The target, a Gram-positive-type DNA polymerase III alpha subunit or one domain of it: MPLPNLSFTVLDTETTGFIPRTNRVIEFASLRIEEGKIVDRFEELIAIPKNDVPPVIQVLTRIRPEALAGKPIFEECKKQILEKIGADTMIVGQNVSFDIKMLKGEGMDLSDRPWIDTSMLASLVFPELASYSLSYVSTVLT

The starting binder, a nanobody: QVQLVESGGGLVQVGGSLRLSCVVSGSIGPIFGMGWYRQAPGKRREMVADIYSNGRTYYAGSVKGRFTISRDNAKKTSYLQMNNVKPEDTGVYYCRLSSDRTYWGQGTQVTVSS

Folding the sequences together gives this model.
């Protein structure tokens, strides 16, 4: 009996803060992983009202208001983002419950989707690497 | 510089067929997803078809069963076979390619005439 294919979407967001709806998503990025290999990469910068990115966020994310000029607002790219996440994938990310909450604040409710924190994925797949950073885990998976 | 070159667009009668091609020119790293998007006047760009590096495909509901995406990894080329075209298929078709980032082509016009 064949085993089902394992399909993951690693996602990450950049936001203007930590409070859903009040703070906005300004970048979405994803990797689609099938059978342990990256099969697609996607990223999109997302415009917000007046492109008002707080100065501390500009430093932390390196996303300045000018980079958001001409970019879609979230509603304009929501369908594409949802398609890149995929209906049947395991959602993965560092502290990904935060990203899920922020996306819900933008009107994309993913609360019923299965998800795994990347530290838990590293422990399950590479237990000897439990102390390693997210960037190392991402490198190993690529 | 990486450049995506679309070809095969043009005028086609309702019920007819076209085949679009997209070739990568320039030096690029690993290629993951490839796809086709389209934009009709006054509408946002929408996904038509995607094909991932492992061959898995996805289609917009409006084109499923009529369009087929394929890729030739050795030639760094994707193809969109458009069969039984309808007036609503009219628009600019853009090639998408993911590698170190997402690249977009300049677009090729497809016009379906009745």
């Amino acid at each position: 009996m064949p085993l089902p294919n394992l399909s993951f979407t690693v996602l990450d967001t950049e936001t203007t803060g930590f409070i859903p709806r009040t703070n906005r998503v300004i970048e979405f990025a994803s990797l689609r992983i099938e059978e342990g290999k990256i099969v697609d990469r996607f990223e999109e910068l997302i415009a917000i009202p007046k492109n008002d990115v707080p100065p501390v966020i500009q430093v932390l994310t390196r996303i300045r208001p000018e980079a958001l000029a001409g970019k879609p607002i979230f509603e304009e790219c929501k369908k594409q983002i949802l398609e890149k996440i995929g209906a049947d994938t395991m959602i993965v990310g560092q502290n990904v419950s935060f990203d899920i909450k922020m996306l819900k604040g933008e009107g994309m409710d993913l609360s019923d989707r299965p998800w795994i924190d990347t530290s838990m994925l590293a422990s399950l797949v590479f237990p000897e690497l439990a102390s390693y950073s997210l960037s190392y885990v991402s490198t190993v998976l690529t | 510089q990486v450049q995506l070159v679309e070809s095969g667009g043009g005028l086609v009668q309702v019920g007819g067929s076209l085949r679009l091609s997209c070739v990568v020119s320039g030096s690029i790293g690993p290629i993951f997803g490839m796809g086709w998007y389209r934009q009709a006047p006054g509408k946002r760009r929408e996904m038509v078809a995607d094909i991932y590096s492992n061959g898995r495909t996805y289609y917009a509901g409006s084109v499923k069963g009529r369009f087929t995406i394929s890729r030739d990894n050795a030639k760094k080329t994707s193809y969109l076979q458009m069969n039984n075209v309808k007036p609503e298929d009219t628009g600019v078709y853009y090639c998408r390619l993911s590698s170190d980032r997402t690249y977009w082509g300049q677009g090729t016009q497809v016009t379906v005439s009745s």

The target's site spans strands (Arg32, Glu34 and Ile38 to Glu44), a loop (Gly70 to Ile73) and a helical face (Glu76, Lys79, Gln80, Glu83 and Lys84). Both chains are numbered sequentially, without an antibody scheme. All structures, and all gains or losses in binding, are computed rather than measured. Each variant is made from, and compared with, the parent sequence, meaning the best design so far. Substitutions are always in the binder.

What happens with asparagine in place of Asp50 and glycine in place of Asn54, both in CDR2? The pair is computed to be strongly unfavorable. Asp50 forms a salt bridge with target Lys84, while Asn54 hydrogen-bonds to target Glu34 and rests against Val39. No reliable pose emerges, but losing either the charge or the side chain could be costly.

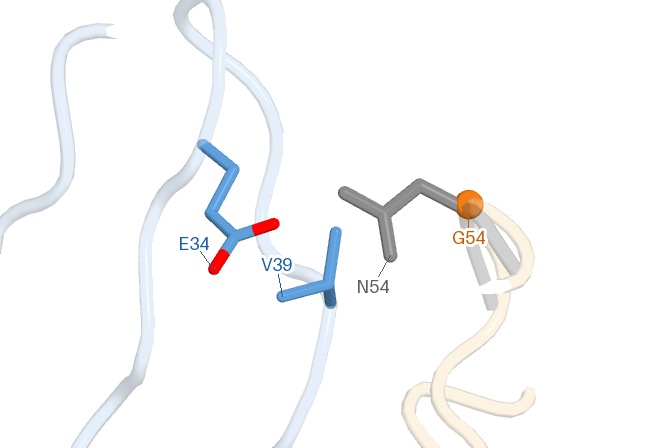
Glycine in place of Asn54 near target Glu34 and Val39, with the old side chain gray, the new residue orange and the target blue. Here and below, any dashes link polar atoms that lie close in one sampled model; only those that persist from model to model count as bonds in the text.

How does CDR3 take tyrosine in place of Ser98 and methionine in place of Thr102? The computed effect is very unfavorable, and the pose is uncertain. Ser98 hydrogen-bonds to target Asp40 and the Arg41 backbone, and Thr102's backbone bonds to target Glu43. Bulkier side chains may not fit so near the strand.

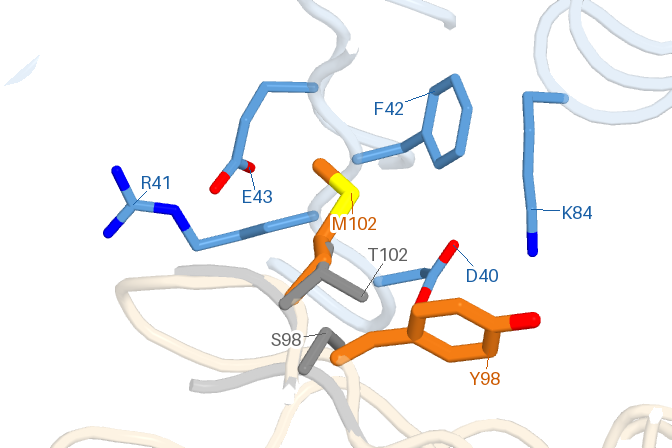
Tyrosine at 98 and methionine at 102, beside target Asp40, Arg41 and Glu43.

What about methionine in place of Phe32, proline in place of Ser53 and arginine in place of Ser98? These are computed to be highly unfavorable, with no dependable pose. Phe32, in CDR1, lies against target Ile38, Asp40 and Arg41. Ser53 pairs backbone to backbone with target Val39, which proline, lacking an amide hydrogen, could disrupt. Arginine might also be repelled by target Arg41.

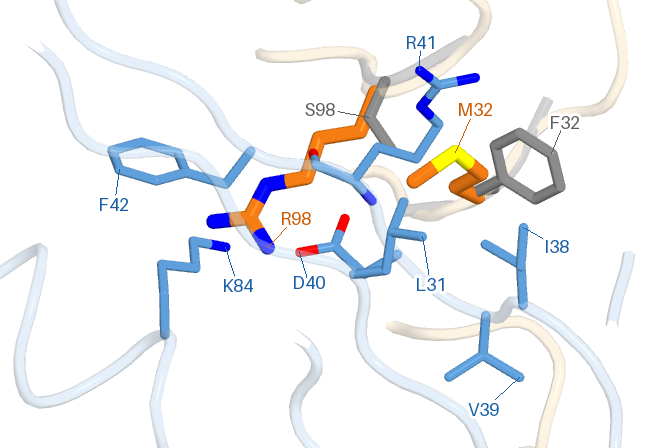
Methionine at 32 and arginine at 98, with target Ile38, Asp40 and Arg41.

What follows from lysine in place of Phe32 and isoleucine in place of Thr102? This variant is computed to be markedly unfavorable and cannot be placed with confidence. Lysine trades a flat packing surface for a positive charge near target Arg41. Thr102 bonds through its backbone, so its contacts say little about isoleucine's role.

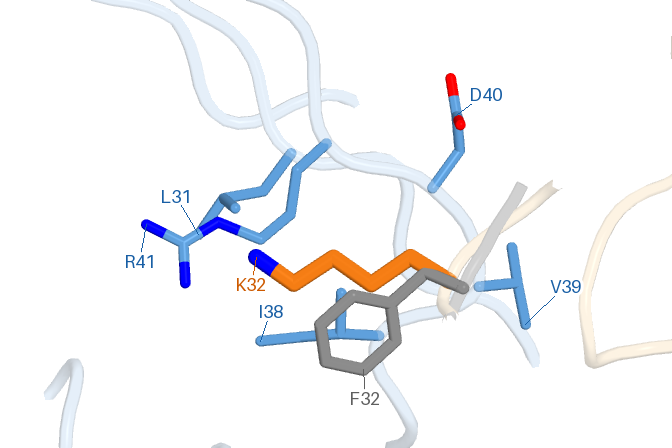
Lysine in place of Phe32, near target Ile38, Asp40 and Arg41.

How do threonine in place of Gly33 and glutamate in place of Asp100 fare? They are computed to be favorable, and both enter the parent sequence. Gly33 bonds to target Asp40 through its backbone; threonine also bonds to Asp40 and brings a hydroxyl suited to that carboxylate. Position 100 only grazes target Arg41 either way, so threonine seems the likelier contributor. The gain comes although binder Arg96 loses its salt bridge to Asp40.

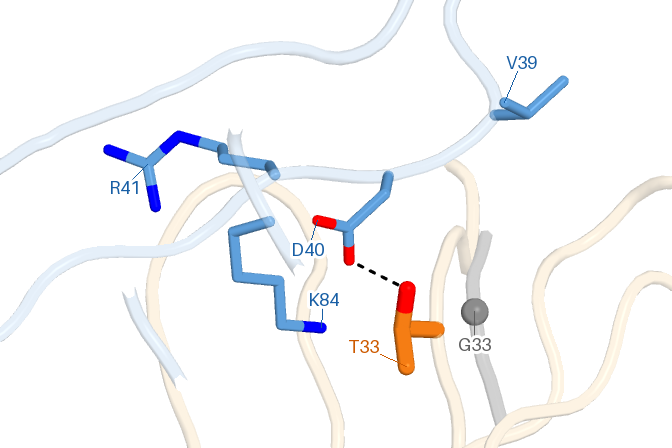
Threonine in place of Gly33, near target Asp40 and Arg41.

What comes of phenylalanine in place of Tyr52 and isoleucine in place of Tyr58? Computation finds them very unfavorable and settles on no pose. In the parent sequence, Tyr52 covers target Arg32, Val39 and Asp40, and Tyr58 leans on target Glu83. Removing two hydroxyls and a ring may suit this charged surface poorly.

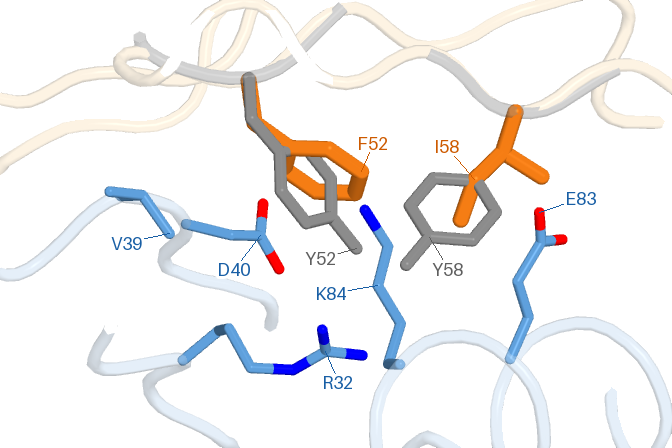
Phenylalanine at 52 and isoleucine at 58, with target Arg32, Val39, Asp40 and Glu83.

And threonine in place of Asp50, with histidine in place of Tyr58? The result is computed to be strongly unfavorable, without a trustworthy pose. Like asparagine earlier, threonine cannot form a salt bridge with target Lys84, suggesting that the charge matters. Histidine also offers target Glu83 a smaller ring.

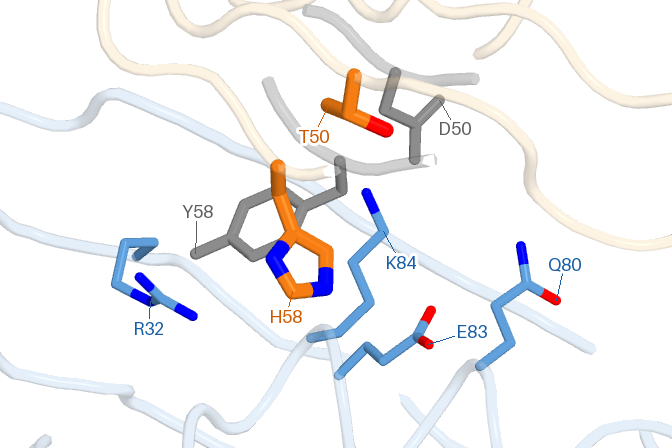
Threonine at 50 and histidine at 58, near target Glu83 and Lys84.

What is the effect of tryptophan in place of Tyr52 and asparagine in place of Arg101? The pair is computed to be strongly favorable and is carried forward. Tryptophan keeps the packing on target Arg32, Val39 and Asp40 and adds a hydrogen bond to Asp40. Its broad ring and NH donor probably explain the gain, since position 101 stays at the fringe of target Arg41. Elsewhere, binder Phe32 gains packing on Arg41, Thr33 bonds to that residue's backbone, and Arg44 meets target Gly70, while binder Arg56 loses its salt bridge to Glu34.

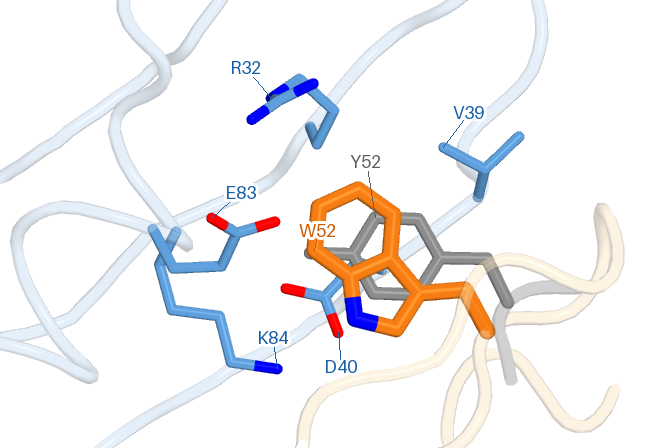
Tryptophan in place of Tyr52, beside target Arg32, Val39 and Asp40.

Where do lysine in place of Trp52 and leucine in place of Ser53 lead? To a change computed to be highly unfavorable, with the pose unresolved. Lysine gives up the ring and may put a positive charge near target Arg32. Leucine could in principle keep Ser53's backbone bond to target Val39, making lysine the likelier cause.

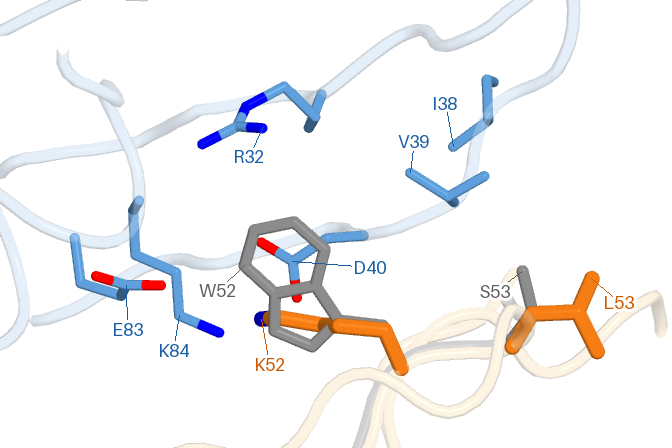
Lysine at 52 and leucine at 53, with target Arg32, Val39 and Asp40.

What about tryptophan in place of Phe32, tyrosine in place of Ser53 and proline in place of Ser99? Together they are computed to be very unfavorable, and no convincing pose results. The larger rings might crowd target Ile38 and Val39. Ser99 only brushes target Arg41, but proline could reshape CDR3.

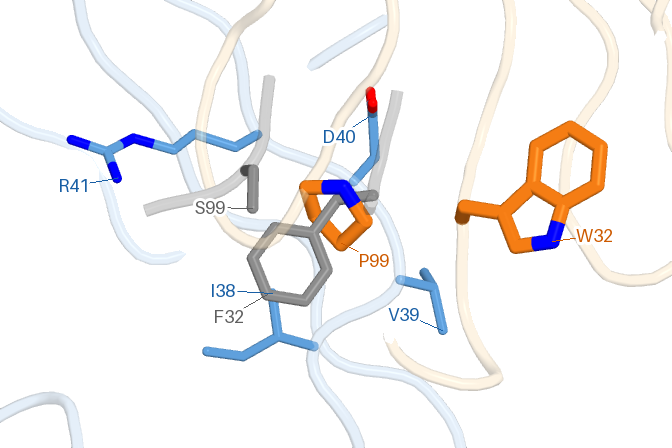
Tryptophan at 32 and proline at 99, near target Ile38, Asp40 and Arg41.

How does the binder respond to methionine in place of Phe32 and asparagine in place of Trp52? The computed outcome is markedly unfavorable, and the binder docks differently. Met32 now touches target Phe42, Glu44, Pro72, Cys77 and Gln80, while Asn52 bonds to the target's Glu43 backbone. Both have left the patch around Asp40, suggesting that the rings help anchor the parent's pose.

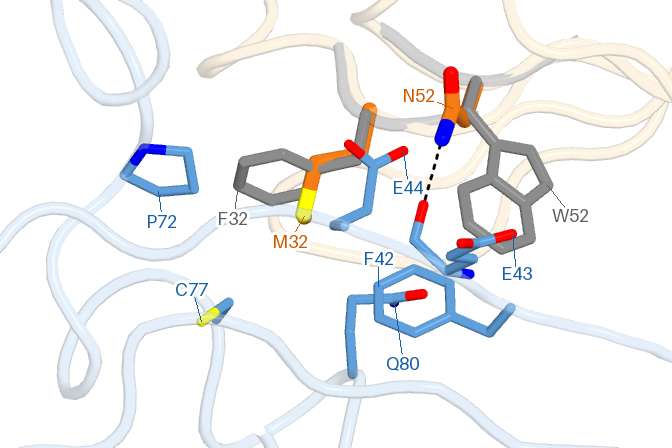
Methionine at 32 and asparagine at 52, with target Phe42, Glu43, Glu44 and Pro72.

What if CDR3 carries valine in place of Ser98, phenylalanine in place of Ser99 and proline in place of Thr102? This is computed to be strongly unfavorable, leaving the pose in doubt. In the parent sequence, Ser98 bonds to the target's Arg41 backbone, and Thr102 to target Arg41 and Glu43. None of the new side chains can hydrogen-bond, which may explain the loss.

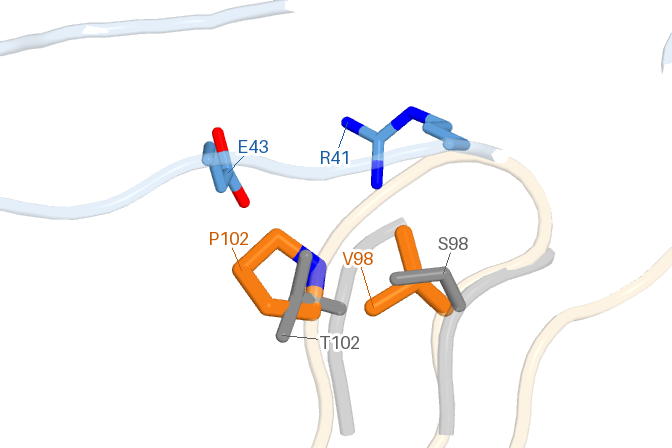
Valine at 98 and proline at 102, beside target Arg41 and Glu43.

How does CDR2 take glutamate in place of Trp52, aspartate in place of Asn54 and isoleucine in place of Tyr58? The set is computed to be highly unfavorable and yields no reliable pose. Two acids arrive near target Val39 and Asp40, where Asp40 could repel them. Trp52's ring goes, as does the one Tyr58 lays against target Gln80 and Glu83.

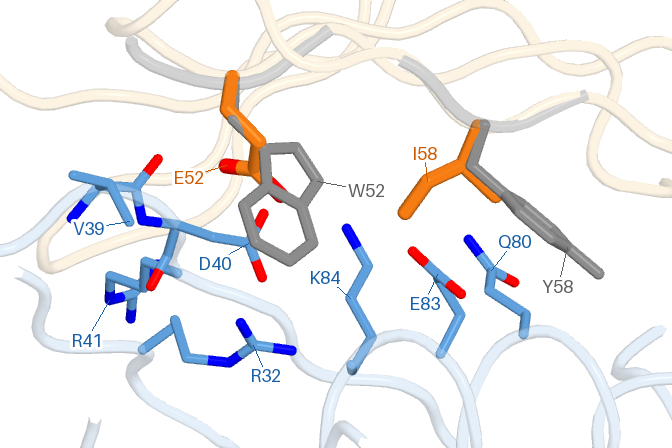
Glutamate at 52 and isoleucine at 58, with target Arg32, Asp40, Gln80 and Glu83.

What happens with isoleucine in place of Arg56 and proline in place of Ser98? The prediction is very unfavorable, with no clear pose. Isoleucine removes a positive charge near target Arg32, but also Arg56's salt bridge to target Glu83. Proline may break Ser98's bond to the target's Arg41 backbone.

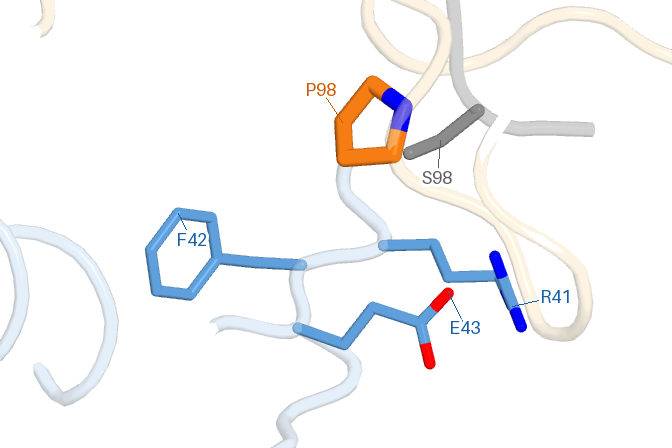
Proline in place of Ser98, near target Arg41, Phe42 and Glu43.

What do glutamate in place of Pro30, leucine in place of Ser53 and serine in place of Arg96 do? They are computed to be favorable, and all three are kept. Leucine preserves the backbone bond to target Val39 and adds nonpolar packing against it, a plausible source of the gain. Position 30 has no lasting target contact before or after, and Ser96 gives up Arg96's bond to the target's Glu43 backbone. Binder Ser98 gains a bond to target Arg41, while binder Tyr37 loses one to Gln80.

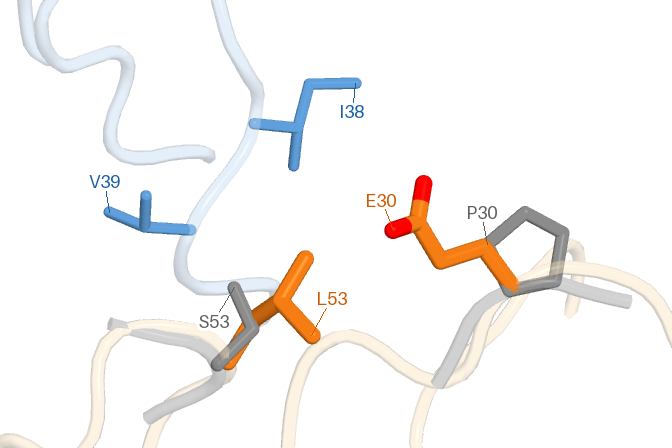
Leucine at 53 and glutamate at 30, with target Ile38 and Val39.

This variant is the best overall, computed to be far more favorable than the start, with a confidently predicted interface: QVQLVESGGGLVQVGGSLRLSCVVSGSIGEIFTMGWYRQAPGKRREMVADIWLNGRTYYAGSVKGRFTISRDNAKKTSYLQMNNVKPEDTGVYYCSLSSENTYWGQGTQVTVSS

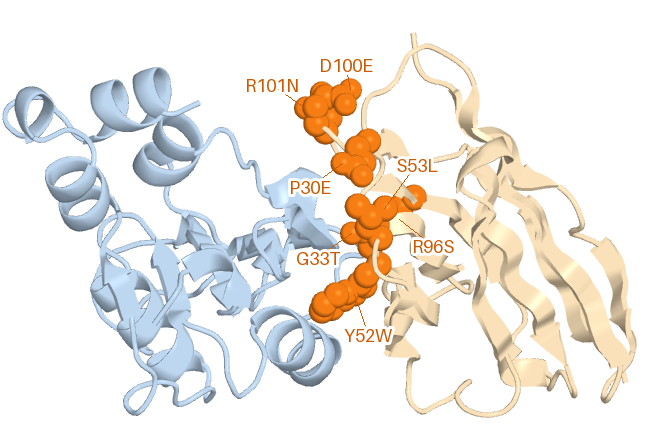
The final complex, with the target pale blue, the binder pale orange and side chains that differ from the start as orange spheres.

Because substitutions always come in groups, each position's role is an inference. The predictions favor a binder that grips the target's strand from Ile38 to Glu43 with phenylalanine at 32, tryptophan at 52 and a backbone bond from 53, where leucine also covers Val39. Small hydroxyl-bearing residues at 33, 98 and 102 suit target Asp40, Arg41 and Glu43.

On the helix, the models favor aspartate at 50 for target Lys84, arginine at 56 for Glu83, and tyrosine at 58 against Gln80 and Glu83. Binder framework residues Arg44 and Arg45 add salt bridges to target Glu76 and Glu44, though neither is varied here. The predictions argue against losing the rings at 32, 52 or 58, neutralizing Asp50, putting a charge at 52, and placing bulky residues or proline at 98 or 102.